Mutations in a nanobody designed against an HPr domain-containing protein

Target, an HPr domain-containing protein from Lactobacillaceae (possibly one domain of it): MKTIGFPLHEEITAIDEASALQRICQRHTSKATIRVRDIEINPREQVELATLGNYGGKFIRVVTDGPDEAQLATAIHQQLVKDKYCDY

Starting nanobody: EVQLVESGGGVVQPGGSLRLSCAASGFTSSNYDDYWYRQAAGIERELIATILGNGKKIYVDSVKGRFTISRDNSENTMYLQMNSLRAEDTGLYYCARILLARPLELYWGQGTLVTVSS

The target site combines hydrophobic residues (Ile15, Ile39, Val47), a polar helical stretch around Thr51 and Asn54, and acidic side chains including Glu11, Glu40 and Glu48. Numbering is sequential along each chain, and residues below belong to the nanobody unless assigned to the target. All structures and binding effects described here are computed, not measured. Each mutant is made from, and compared with, the best design so far.

Tyr59→Glu, in CDR2, is predicted to be neutral and is not kept. The tyrosine only grazes target Ile15, and the glutamate finds no steady partner. Elsewhere, Lys56 loses its salt bridge to target Glu11 while the Gly53 backbone gains a hydrogen bond to target Asn54, changes that may offset each other.

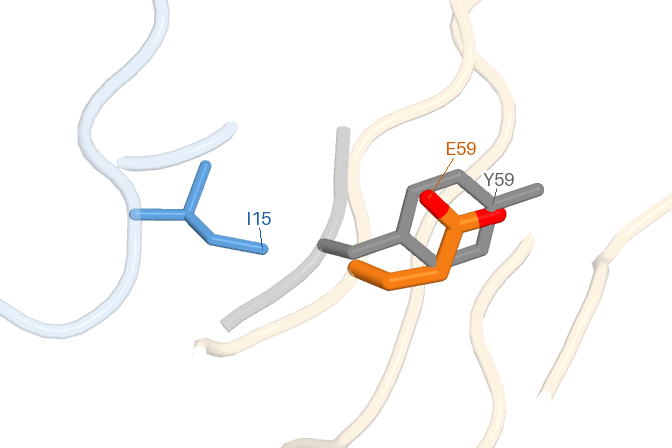
Tyr59→Glu beside target Ile15, with the old side chain gray, the new one orange and the target blue. Each close-up shows one of several predicted models, with close polar atoms joined by dashes; the discussion ignores those that don't recur across predictions.

Leu52→Phe and Lys56→Tyr in CDR2, together with Leu100→Ile in CDR3, rank worse. Beforehand, Leu52 rests on target Gly53 and Asn54, Lys56 engages target Glu11 and the backbone of target Ile12, and Leu100 lies against target Thr51. The mutant cannot be placed reliably, so crowding by the rings is only a possibility, and no one mutation can be blamed.

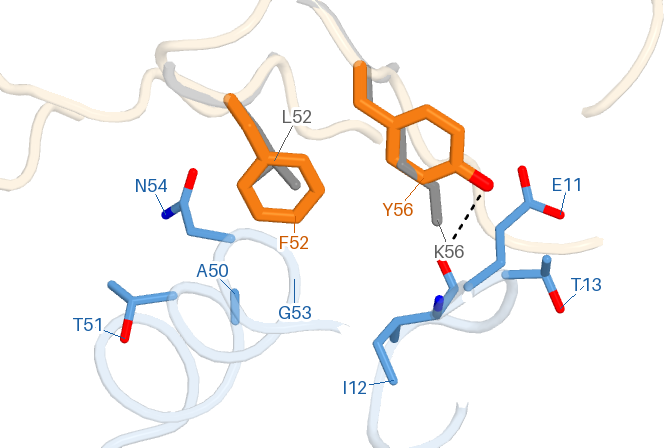
Leu52→Phe and Lys56→Tyr, with target residues including Glu11, Ile12, Gly53 and Asn54.

Arg102→Lys, in CDR3, leaves the ranking essentially unchanged, and arginine stays. Arginine contacts target Asp38 and forms a salt bridge with target Glu40, whereas the shorter lysine scarcely reaches either. Arginine also sits near the like charge of target Arg35, so its net contribution may be small.

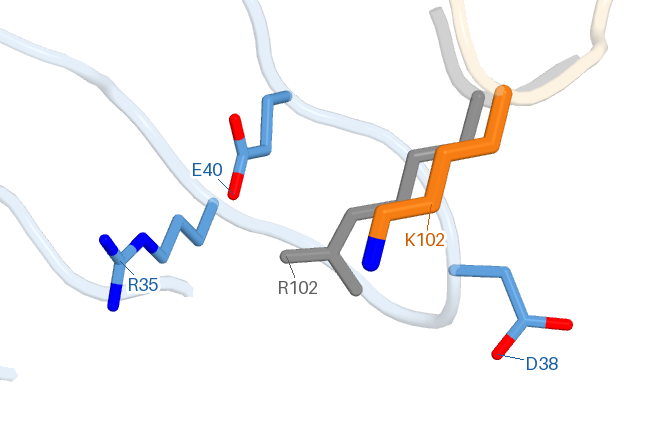
Arg102→Lys with target Arg35, Asp38 and Glu40.

A mutant carrying Leu52→Ser in CDR2 and Ile98→Glu and Ala101→Ile in CDR3 is expected to be a far weaker binder. It yields no dependable pose. Ala101 hardly meets target Ile39, but Ile98 packs against target Val47, Glu48 and Thr51, where a carboxylate could be both buried and repelled. Serine may also give up the packing of Leu52.

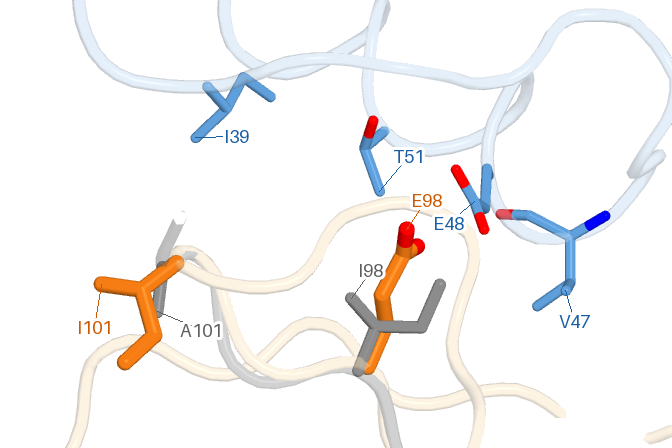
Ile98→Glu and Ala101→Ile laid onto the earlier design's pose, with target Ile39, Val47, Glu48 and Thr51.

Gly53→Ala, in CDR2, is predicted to be beneficial and is carried forward. A marginal contact with target Asn54 becomes a hydrogen bond from the alanine's backbone. Alanine is less flexible than glycine and plausibly holds the loop in a shape suited to that bond.

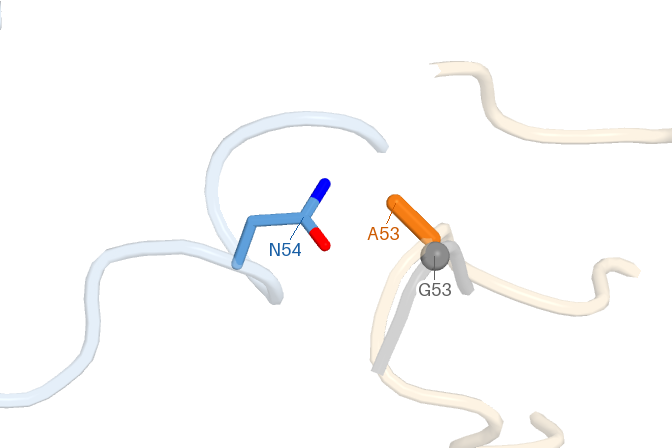
Gly53→Ala with target Asn54.

Ser29→Phe and Tyr35→Met in CDR1, with Ile58→Ala in CDR2, rank better, and all three are kept. Position 29 has no steady target contact before or after. Met35 still packs against target Val47 but lacks the tyrosine's hydrogen bond to that residue's backbone and its contact with target Ala50. Ala58 retains target Ile15 and releases target Ala14. Elsewhere, nanobody Asn54 gains a hydrogen bond to the backbone of target Gly53, Tyr37 leaves target Val47, and Asp61 approaches the like-charged target Asp16. Smaller side chains may let CDR2 settle more favorably, although credit cannot be assigned to any one mutation.

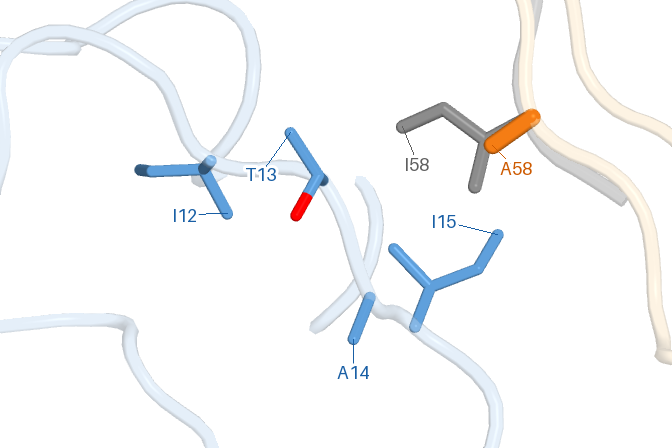
Ile58→Ala with target Ile12, Thr13, Ala14 and Ile15.

Combining Asp33→Val and Met35→Tyr in CDR1 with Arg102→Lys is predicted to be strongly deleterious. Valine cannot reproduce the aspartate's hydrogen bond to target Asn54, and nanobody Asn54 loses its bonds to target Gly53 and Asn54. Tyr35 recovers its former contacts and Thr50 meets target Ile15, while Lys102 barely reaches target Asp38 and Glu40. Since lysine alone is neutral in the starting design, the CDR1 mutations are the likelier cause.

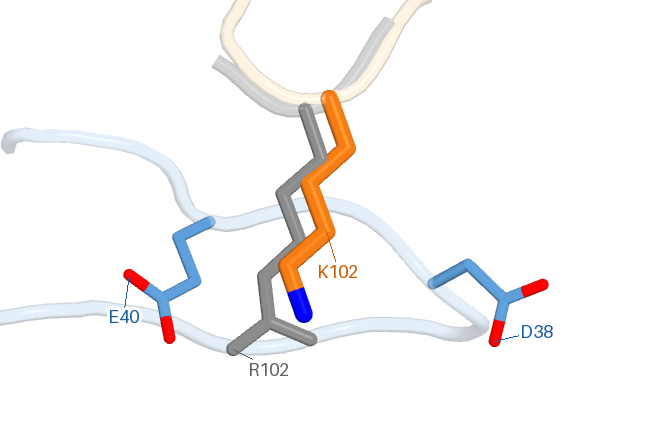
Arg102→Lys with target Asp38 and Glu40.

With Ala58→Val, the design ranks about the same, so alanine remains. Both residues pack against target Ile15, suggesting room for either small nonpolar group. The salt bridge from Lys56 to target Glu11 disappears, but so does the unfavorable approach of Asp61 to target Asp16.

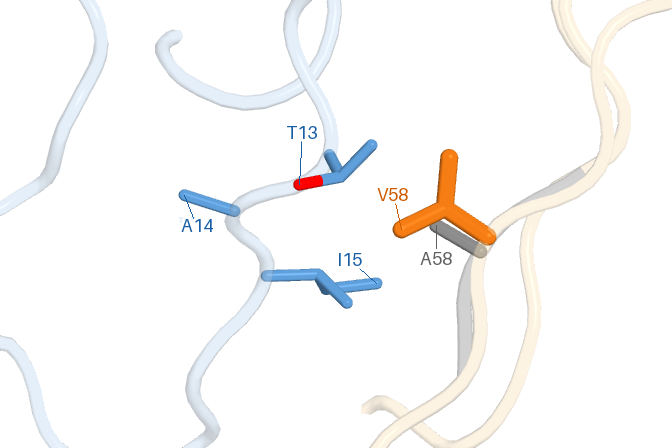
Ala58→Val with target Thr13, Ala14 and Ile15.

Leu100→Tyr ranks far worse. Leucine lies against target Thr51, and with tyrosine no credible complex is modelled. This single mutation suggests that the spot cannot accommodate a long, rigid ring with a polar tip.

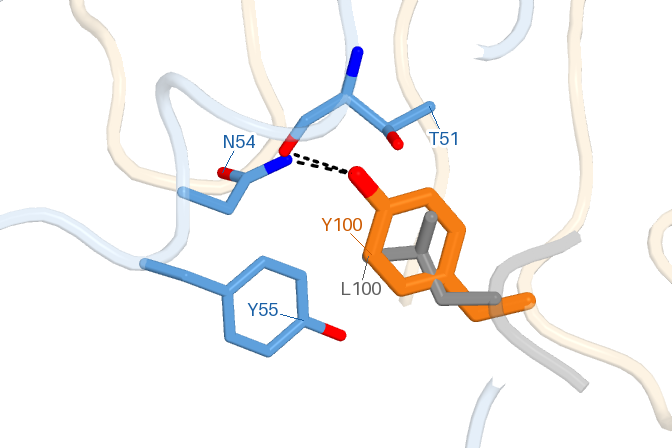
Leu100→Tyr with target Thr51, Asn54 and Tyr55.

Met35→Tyr, Lys56→Arg and the CDR3 mutation Leu106→Val are expected to give a weaker binder. Arg56 loses the salt bridge to target Glu11, and the shorter Val106 only brushes target Val47. Tyr35 and Tyr37 both pack against that valine and hydrogen-bond to its backbone, and Thr50 reaches target Ile15, so added contacts do not guarantee a better rank.

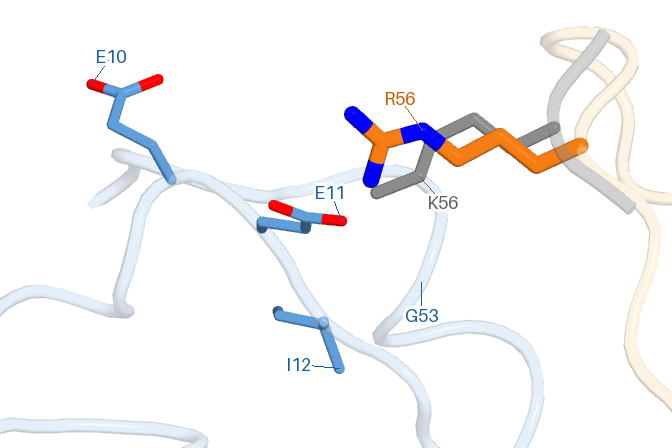
Lys56→Arg with target Glu10, Glu11, Ile12 and Gly53.

Lys56→Arg alone is predicted to be neutral and is not adopted. The salt bridge again gives way to glancing contacts, here with target Glu11, Ile12 and Gly53. The bridge therefore seems dispensable, which points to Tyr35, Val106 or the combination as the previous mutant's problem.

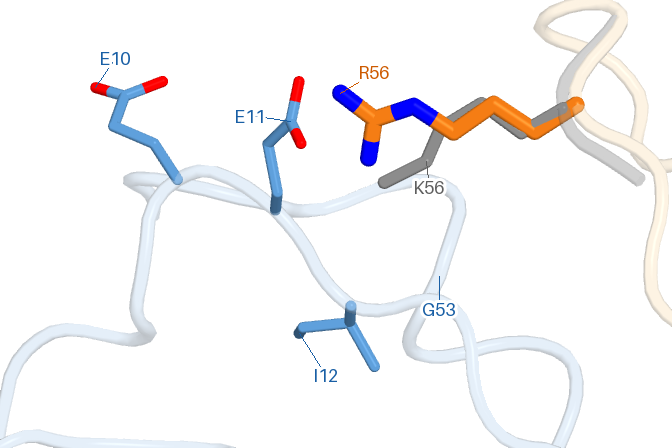
Lys56→Arg beside target Glu10, Glu11, Ile12 and Gly53.

Arg102→Leu makes little difference to the ranking, and arginine is retained. Leucine packs against target Glu40 without a salt bridge and no longer contacts target Asp38. As with lysine, the result implies that charge pairing here adds little, perhaps because water competes for the charged groups.

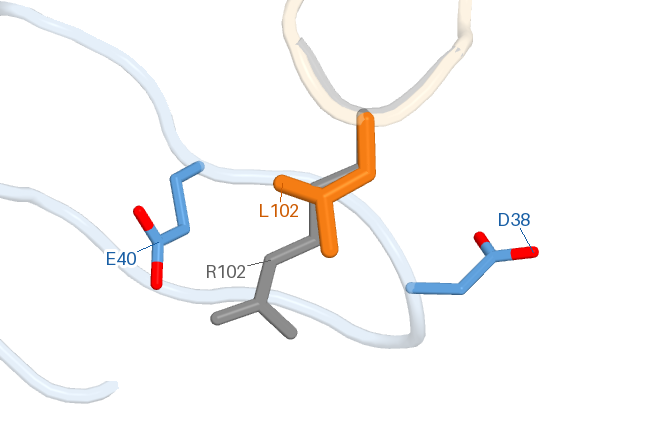
Arg102→Leu with target Asp38 and Glu40.

For Asp33→Arg, the predicted effect is severely deleterious. Aspartate hydrogen-bonds to target Asn54, whereas the arginine mutant has no trustworthy pose. Together with the valine-containing mutant, this suggests that the position needs a short hydrogen-bond acceptor.

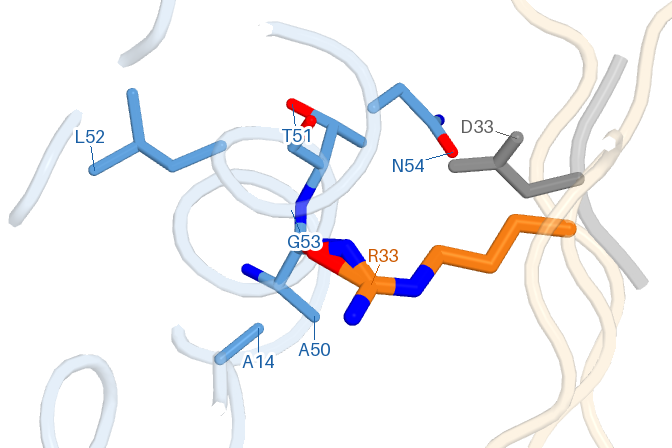
Asp33→Arg, with target residues including Ala50, Thr51, Gly53 and Asn54.

Thr50→Tyr in CDR2, with Leu100→Ile and Leu104→Val in CDR3, ranks much worse. Where threonine only skims target Ile15, tyrosine packs against target Ile15 and Ala50 and bonds to the backbone of target Ala14. Asp33 gains a hydrogen bond to target Thr51, and Tyr37 and Trp108 reach target Val47. However, position 100 shifts from target Thr51 to target Ile39, Ile98 also leaves that threonine, and Val104 keeps target Glu48 but loses target Ile39. Disturbed CDR3 packing may outweigh the gains.

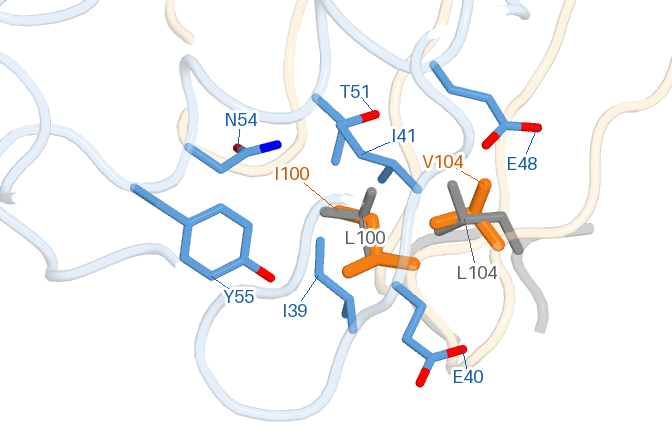
Leu104→Val and Leu100→Ile, with target residues including Ile39, Ile41, Glu48 and Thr51.

Leu106→Met is expected to bind about equally well and is not carried forward. Methionine preserves the packing against target Val47, consistent with its similar size and hydrophobicity.

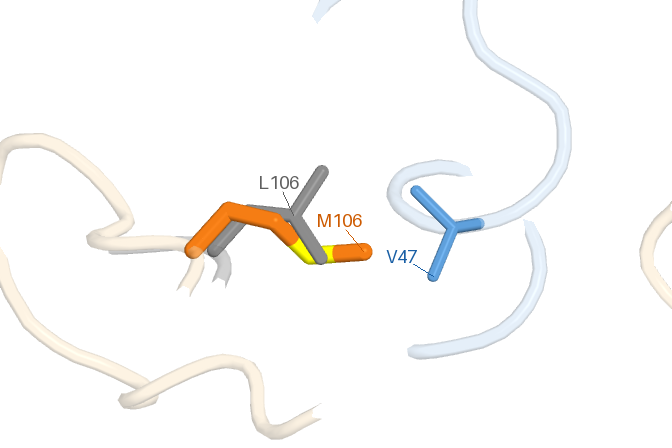
Leu106→Met with target Val47.

The mutant with Thr50→Lys, Tyr59→Phe and Ile98→Arg is expected to be a much weaker binder. Thr50 and Tyr59 make only faint contact with target Ile15 and Asp16, respectively, while Ile98 rests on target Glu48 and Thr51. No reliable pose shows what replaces these contacts, but long charged side chains may be poorly suited to the nonpolar surfaces nearby.

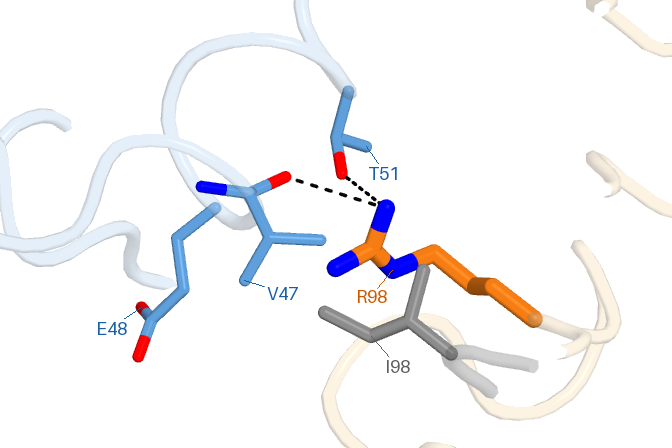
Ile98→Arg with target Val47, Glu48 and Thr51.

Ala53→Tyr, Ala58→Asp and Leu104→Tyr together rank far worse. The binding mode becomes uncertain, and any of the three could be responsible. A large ring might disturb the backbone bond from position 53 to target Asn54, aspartate would put a charge against target Ile15, and tyrosine might not fit where Leu104 meets target Ile39 and Glu48.

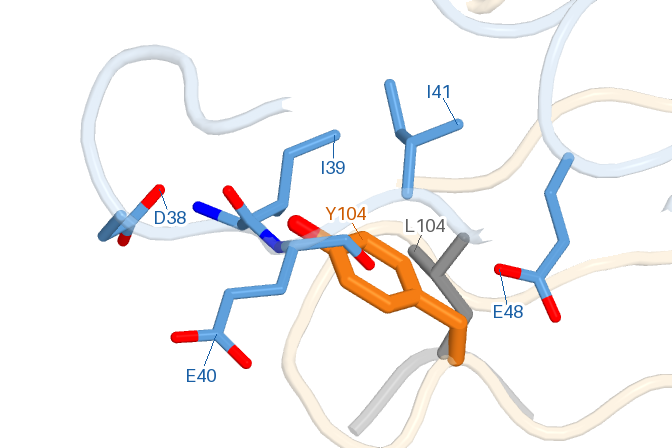
Leu104→Tyr laid onto the earlier design's pose, with target Asp38, Ile39, Glu40, Ile41 and Glu48.

Ile98→Leu is predicted to be beneficial and is kept. Its packing moves from target Glu48 and Thr51 to target Val47, which Leu106 no longer packs against, and Asp33 gains a hydrogen bond to target Thr51. Moving the side-chain branch away from the backbone may improve the hydrophobic fit while freeing the threonine for a polar partner.

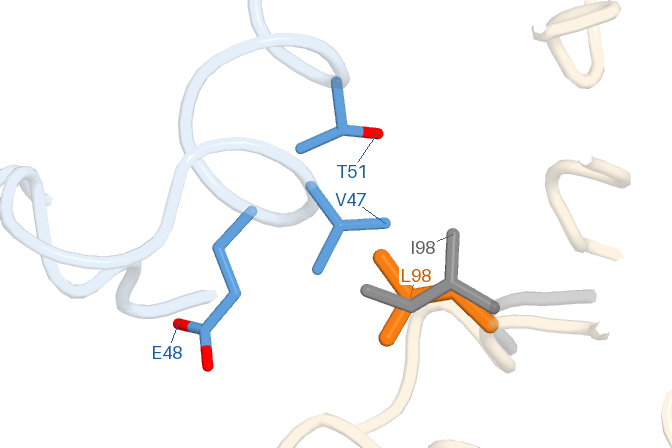
Ile98→Leu with target Val47, Glu48 and Thr51.

The best design overall carries Ser29→Phe, Tyr35→Met, Gly53→Ala, Ile58→Ala and Ile98→Leu. It ranks far better than the start, and its interface is predicted with moderate confidence.

Final nanobody: EVQLVESGGGVVQPGGSLRLSCAASGFTFSNYDDMWYRQAAGIERELIATILANGKKAYVDSVKGRFTISRDNSENTMYLQMNSLRAEDTGLYYCARLLLARPLELYWGQGTLVTVSS

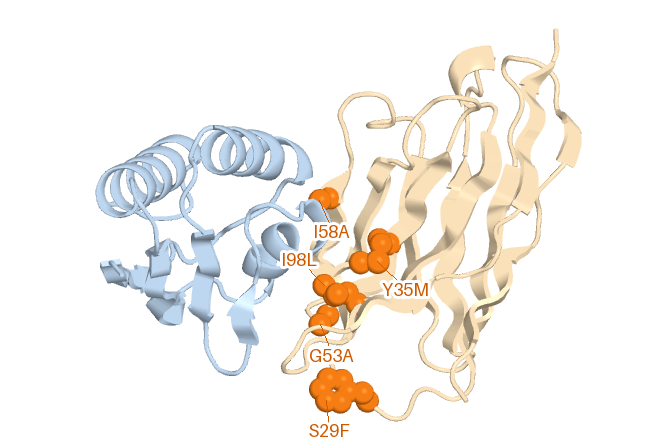
The final complex, with the target pale blue, the nanobody pale orange and side chains that differ from the start as orange spheres.

Against this target, the predictions favor hydrogen bonds around target Thr51, Gly53 and Asn54, flanked by aliphatic packing. The bonds come from a short acceptor, Asp33, from the Ala53 backbone and from nanobody Asn54, with Leu52 packed alongside. Leu98 and Met35 cover target Val47, Leu100 meets target Thr51, and Leu104 lies against target Ile39, Ile41 and Glu48. Framework Leu47 and a small nonpolar residue at 58 cover target Ile15. Phe29, Met35 and Ala58 are supported as an improvement only jointly.

The salt bridges at 56 and 102 can each be lost at little predicted cost, and position 106 accepts leucine or methionine. The clearest things to avoid are arginine at 33 and tyrosine at 100. Evidence from combined mutations also argues, less directly, against charges at 50, 58 or 98, aromatic rings at 50, 52, 53 or 104, and shortening Leu104 or Leu106 to valine.